# Changes to a minibinder against a Tetrasphaera NUDIX hydrolase

The target is a NUDIX hydrolase from Tetrasphaera.

Target sequence: MPIPDFVLRLREKVGNDLLPMTGATGVIRDADGRILLGFRSDSQDWALPSGIIEPFEEPAVALAREVEEETGIVARIDALVAISATPEVNYPNGDRAAYIDFTFTGTALSGEPYPADGENVEVGWFALDDLPPLRESSVFRLEKALSYDGTTWFAEHPTARPLAKPPTAQPATGRGSAYSAEGD

Starting binder: MSAADRLFAAILRRYASREDPDSPQGRIFALAGRELIAAGASREELAERLSRLASTWRGPEDFSPLLR

Backbone model:
Amino acid sequence: MPIPDFVLRLREKVGNDLLPMTGATGVIRDADGRILLGFRSDSQDWALPSGIIEPFEEPAVALAREVEEETGIVARIDALVAISATPEVNYPNGDRAAYIDFTFTGTALSGEPYPADGENVEVGWFALDDLPPLRESSVFRLEKALSYDGTTWFAEHPTARPLAKPPTAQPATGRGSAYSAEGD
Amino acid sequence: MSAADRLFAAILRRYASREDPDSPQGRIFALAGRELIAAGASREELAERLSRLASTWRGPEDFSPLLR
């Protein structure tokens, strides 16, 4: 993807140092349930469409914009299915980044896919039973979209456990995020 | 349980012997098979398409012997 102006300005001050970034990734389906994928010019692999969220931009708006810019597909964004952190991303130019990714599902409304902005060599629709090999982050995000049941996925602390309930019932809580190893 | 459901169960057992069914890849494989069944795929289509998907992700795989 082209480097956004705000990132270029930051890089003028910090060089290649690690930057925290936000990105949006889309699992966009057509009427037949096929998945939109692009063959990345830079990494030479198939991946889900994704892009950097600009300052002051809403994440779903950013995703819809990036999908259209990269593929020509106009999509409705339907649900936030996962929030996750990436490992360190190292770009060929030496830039380092760490993303918080917002993974959405969406529905194609119009357009035929093509490599609209040079981010991809090829863009196309793939049936779920005919997927090409995907990079590991795309496999993870695709699985979260396909498993989505109305609840956004996020990683939980691995030792969280339900609390015992008194007879006057309170919901058990086994929940994620910033919870200590001993905390329930 | 339909003949397609029985074949799919056998395919899943074969798949799980070589790939963790709870991995993201394993879950996608199972979801792909369920979508094919819901779309009315024949037993032959199910075996062929899932063999292709497994082969793409893991190396050569052929579920057609399970049609017997």
């Amino acid at each position: 993807m082209p480097i956004p102006d705000f990132v270029l300005r930051l890089r003028e001050k910090v060089g290649n140092d690690l930057l925290p970034m936000t990105g949006a990734t889309g699992v966009i389906r057509d009427a037949d349930g096929r998945i939109l994928l692009g063959f990345r010019s830079d990494s030479q692999d198939w991946a889900l469409p994704s892009g950097i969220i600009e300052p002051f931009e809403e994440p779903a708006v950013a995703l819809a914009r990036e999908v259209e810019e990269e593929t020509g597909i106009v999509a409705r964004i339907d649900a936030l299915v996962a929030i996750s952190a990436t490992p360190e991303v190292n770009y060929p130019n030496g830039d380092r980044a760490a993303y918080i990714d917002f993974t959405f599902t969406g529905t194609a409304l119009s357009g035929e896919p093509y490599p609209a902005d040079g981010e991809n060599v090829e863009v196309g629709w793939f049936a779920l039973d005919d997927l090409p090999p995907l990079r590991e982050s795309s496999v993870f995000r695709l699985e979260k979209a396909l498993s989505y049941d109305g609840t956004t996925w996020f990683a939980e602390h691995p030792t969280a456990r339900p609390l015992a309930k008194p007879p006057t019932a309170q919901p058990a809580t086994g929940r994620g995020s910033a919870y200590s190893a001993e905390g329930d | 349980m339909s003949a397609a459901d029985r074949l799919f169960a056998a395919i899943l057992r074969r798949y799980a012997s070589r790939e963790d069914p709870d991995s993201p890849q394993g879950r996608i494989f199972a979801l792909a098979g369920r979508e094919l069944i819901a779309a009315g795929a024949s037993r032959e289509e199910l075996a062929e398409r899932l063999s292709r998907l497994a082969s793409t992700w893991r190396g050569p795989e052929d579920f057609s012997p399970l049609l017997r």

All structures and binding outcomes here are computed predictions, not laboratory measurements.

## 1. I28V

I28, in the binder's second helix, lies against target residues V139, L142, E143 and L146. The I28V mutant is predicted to bind about as well as the starting design, which stays in place. Valine keeps L142, E143 and L146 but no longer reaches V139, suggesting that this contact is dispensable.

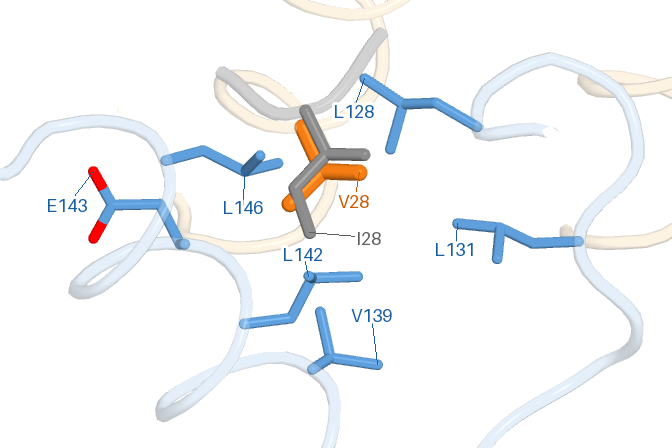
I28V, with the old side chain in gray, the new one in orange, and target residues including V139, L142, E143 and L146 in blue. Each close-up shows one of several predicted models, with close polar atoms joined by dashes; a bond that most other predictions lack is treated as absent in the text.

## 2. A32R

A32, also in helix 2, sits against the target's loop residues L128 and D129. The computed binding call for A32R is a loss, so alanine stays. The mutant cannot be placed reliably on the target. Arginine could in principle pair with D129, but there may be too little room for it.

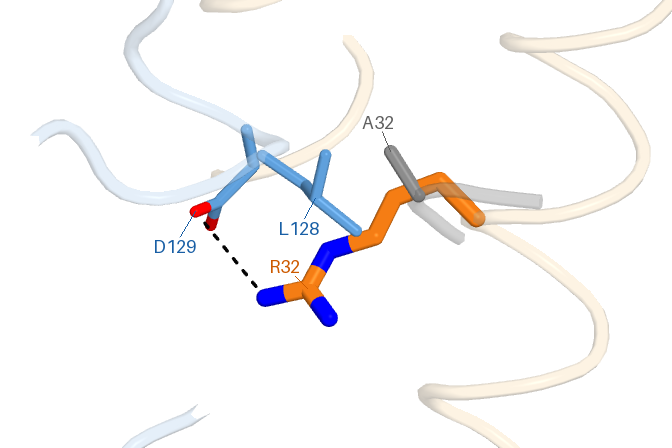
A32R beside target residues L128 and D129.

## 3. W57R

W57, in the binder's third helix, touches the target's L131. With W57R applied, predicted binding is sharply reduced, and the change is dropped. No dependable bound arrangement emerges. A flexible, charged side chain is probably a poor substitute for a broad aromatic ring against this nonpolar stretch of loop.

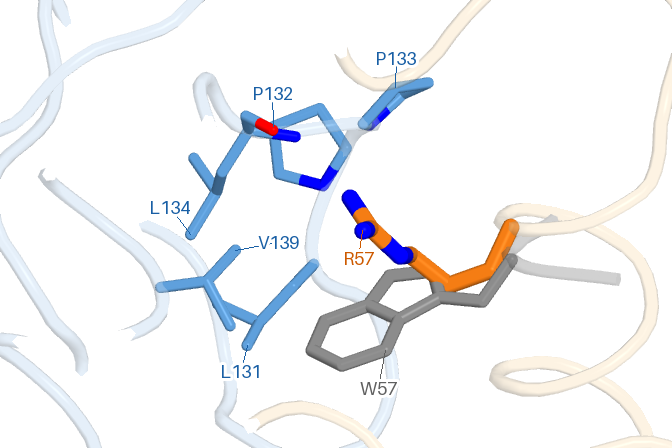
W57R with target residues L131, P132, P133, L134 and V139.

## 4. L53S

L53, a turn earlier in helix 3, rests against the target's D129. With L53S, the binder is predicted to rank far below the best design so far, so leucine remains. The mutant's position on the target is uncertain. Serine may be too small and polar to fill the space between this helix and the target loop.

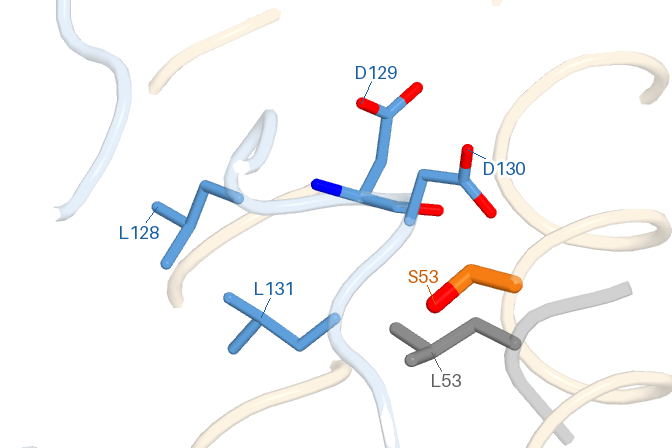
L53S with target residues L128, D129, D130 and L131.

## 5. R49I

R49, in helix 3, lies against the target's D129 and forms a salt bridge with it. R49I is expected to make a much poorer binder than the best design so far and is set aside. Its contacts cannot be assigned with confidence, but isoleucine cannot form a salt bridge, which plausibly leaves D129 without a compensating charge.

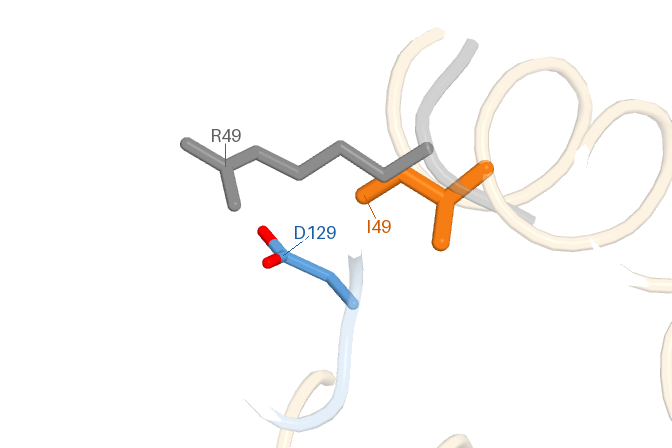
R49I beside target residue D129.

## 6. Q25M

Q25, early in helix 2, contacts V139 on the target's helix. The Q25M mutant is predicted to bind better and becomes the best design so far. Methionine only grazes V139, while the binder's P24 gains contact with the target's F140. The benefit may come from a small shift in how this helix end settles, more than from methionine's own packing.

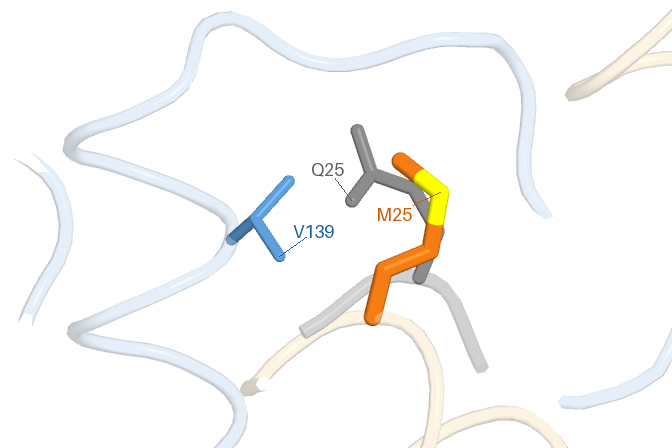
Q25M beside target residue V139.

## 7. D22R and T56Y

D22 lies in a binder loop with no persistent target contact, while T56 in helix 3 touches the target's P132 and P133. The computed call for D22R with T56Y is a loss of binding, and neither is kept.

R22 also has no lasting partner on the target. Y56 keeps P133 but trades P132 for D130, and the binder's W57 picks up the target's P132, P133 and L134. Added contacts need not mean a better fit: tyrosine may crowd the loop, though the charge reversal at position 22 could also be responsible.

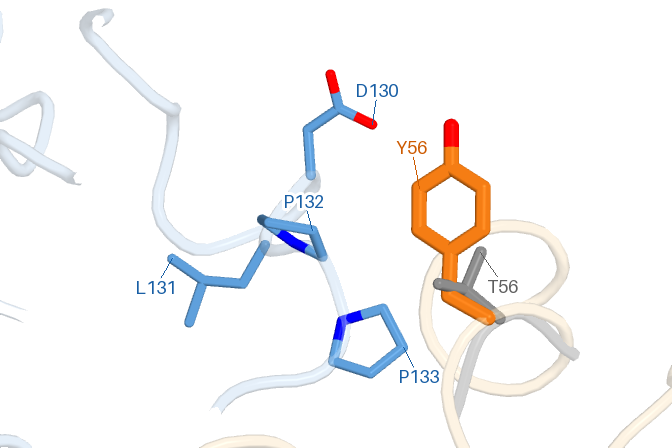
T56Y with target residues D130, L131, P132 and P133.

## 8. A16S and L31F

A16 in helix 1 has no regular contact with the target, and L31 in helix 2 meets the target's L146. With A16S and L31F applied, modelled binding is enhanced, and both are carried forward with Q25M.

S16 remains outside the interface, whereas F31 covers L146 and extends to S147. The larger ring plausibly fits this part of the target helix better, although its effect cannot be separated from that of A16S.

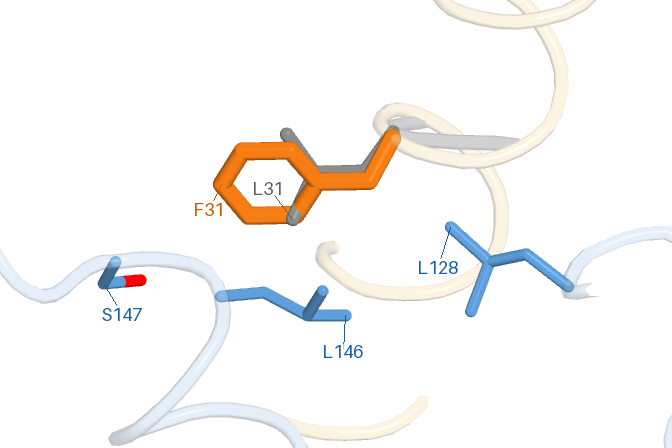
L31F with target residues L128, L146 and S147.

## 9. F8L

F8, in helix 1, makes no sustained contact with the target. With F8L, predicted binding ranks above that of the best design so far, and the change is kept. L8 does not engage the target either, but the binder's W57 gains contact with the target's P133. Repacking within the binder may adjust helix 3, though the contacts give no direct explanation.

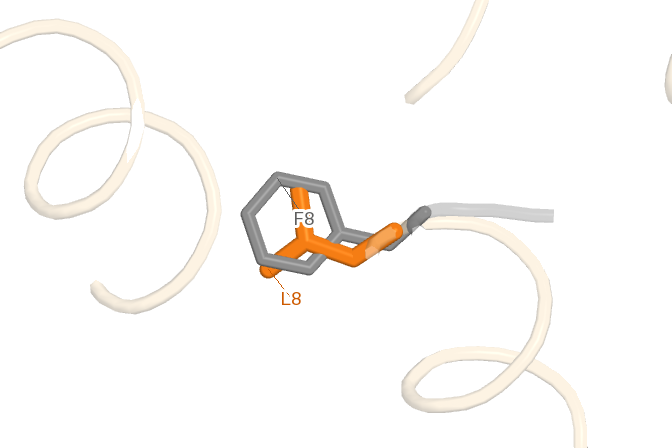
F8L, with no target residue near enough to be drawn.

## 10. M25R and F31L

In helix 2, M25 brushes the target's V139, and F31 lies against L146 and S147. M25R and F31L together are expected to give a poorer binder than the best design so far, so M25 and F31 stay.

R25 touches V139, forms a hydrogen bond to the target's L134 backbone and makes a salt bridge with E136. However, L31 retains only L146, and the binder's W57 loses P132 and P133. The new polar interactions, which compete with water, may not repay the lost packing. Neither change can be blamed alone.

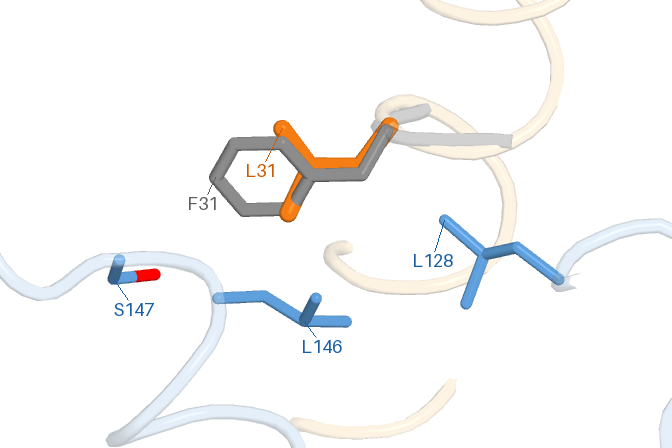
F31L with target residues L128, L146 and S147.

## 11. Y15F

Y15, in helix 1, has no consistent target contact. The Y15F mutant is predicted to bind worse, and tyrosine is retained. F15 likewise stays off the target, yet the binder's W57 loses the target's P132 and P133. The tyrosine hydroxyl may help hold the binder's shape, but the interface contacts do not show how.

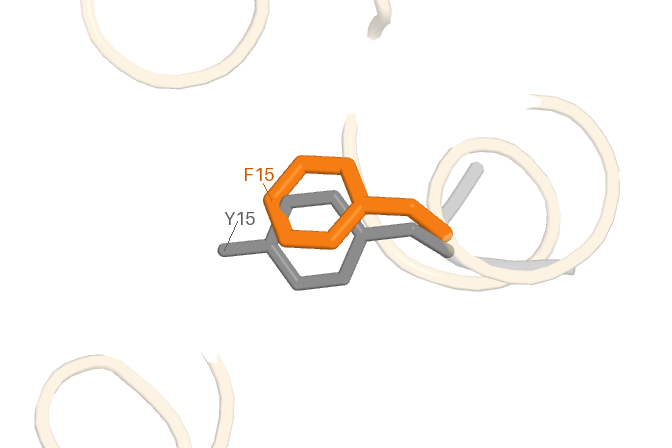
Y15F, with no target residue close enough to appear.

## 12. P24K and L36N

Toward opposite ends of helix 2, P24 touches the target's V139, F140 and E143, and L36 touches D129. The computed binding call for P24K with L36N is a large loss, and both are discarded. The mutant has no well-defined placement on the target. Each change swaps a nonpolar contact residue for a polar one, so either or both could spoil the packing.

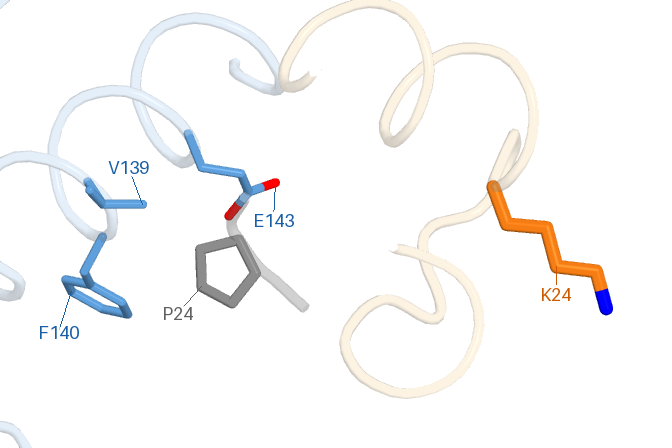
P24K laid onto the earlier design's pose, with target residues V139, F140 and E143.

## 13. F31E and A38E

F31 contacts the target's L146 and S147, while A38, farther along helix 2, has no stable target contact. With F31E and A38E applied, predicted binding is greatly reduced, and neither is carried forward. The bound structure is too uncertain to interpret. A carboxylate probably suits L146 poorly, and extra negative charge from either change may be unwelcome near the target's acidic residues.

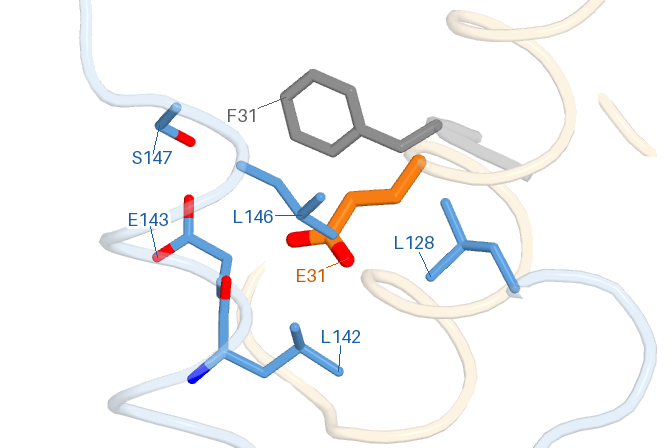
F31E overlaid on the earlier design's pose, with target residues L128, L142, E143, L146 and S147.

## 14. I28Q and L53K

I28 in helix 2 meets the target's V139, L142, E143 and L146, and L53 in helix 3 now touches both D129 and L131. With I28Q and L53K, the binder is expected to rank far below the best design so far, which is retained. No trustworthy complex is obtained. Burying an amide or a charge in place of these hydrocarbon side chains is probably costly, though the share of each is unknown.

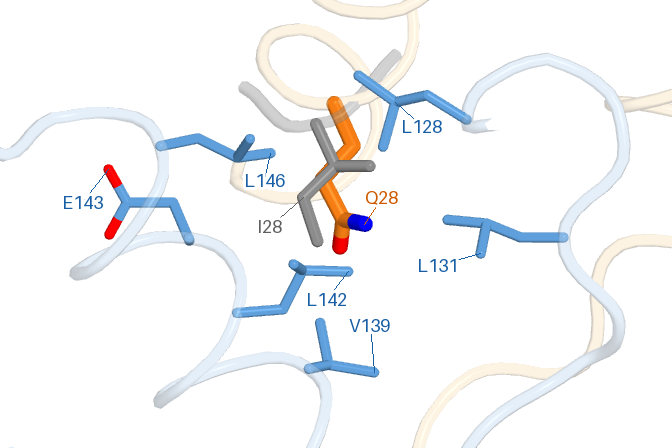
I28Q placed on the earlier design's pose, with target residues including V139, L142, E143 and L146.

## 15. P24V

P24, near the start of helix 2, rests against the target's V139, F140 and E143. P24V is predicted to make a far poorer binder than the best design so far and is not kept. Where the mutant sits is unresolved. Valine is nonpolar and similar in size, so proline's ring shape or backbone restraint probably matters, which would also fit the mutant containing P24K.

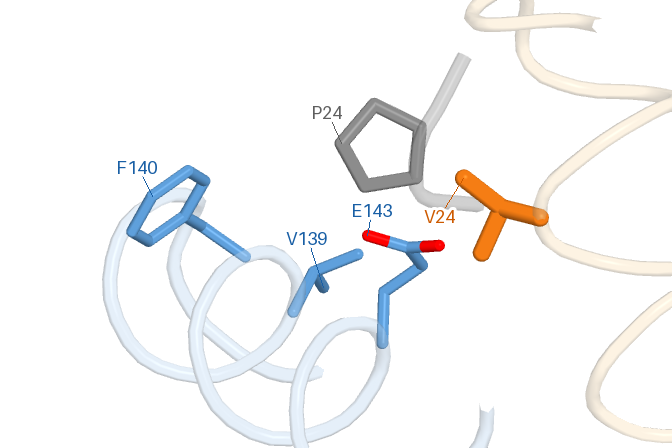
P24V with target residues V139, F140 and E143.

## The final design

The best design overall is mutant 9, carrying F8L, A16S, Q25M and L31F. It is predicted to bind far better than the starting design, and its interface is modelled with confidence.

Final binder: MSAADRLLAAILRRYSSREDPDSPMGRIFAFAGRELIAAGASREELAERLSRLASTWRGPEDFSPLLR

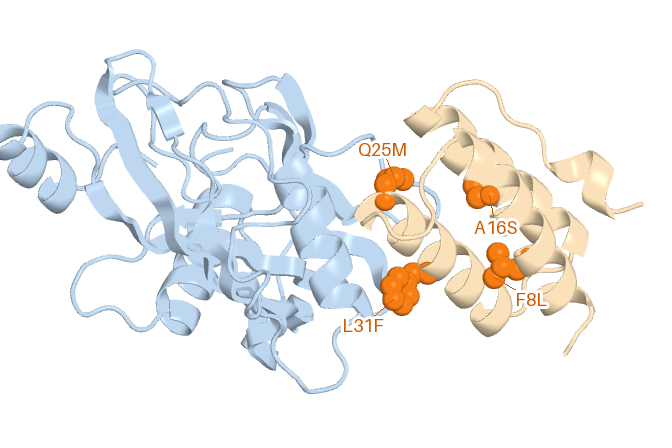
The final complex, with the target in pale blue, the binder in pale orange, and side chains that differ from the start as orange spheres.

## What this target wants from a binder

Along the target helix from V139 to S147, the predictions favor nonpolar side chains on the binder's second helix: proline at 24, isoleucine or valine at 28, and probably phenylalanine at 31, a position only changed alongside others. Methionine is favored over glutamine at 25 despite making little contact.

Along the target loop from L128 to P133, they favor a small residue at binder position 32, arginine at 49 to pair with D129, leucine at 53 and tryptophan at 57. In the final model, W57 lies against the target's P132 and P133 and forms a hydrogen bond to the L131 backbone. Support for the binder's L36 and T56 comes only from paired changes. Its R27 and E35 form salt bridges with the target's E143 and R29, respectively, but neither is tested, and R27 also sits near the like-charged K144.

The predictions disfavor polar or charged replacements at the nonpolar anchors, a long side chain at 32, and loss of P24 or the R49 salt bridge. Extra contacts alone do not ensure better predicted binding, and positions outside the interface matter too, with leucine favored at 8 and tyrosine at 15.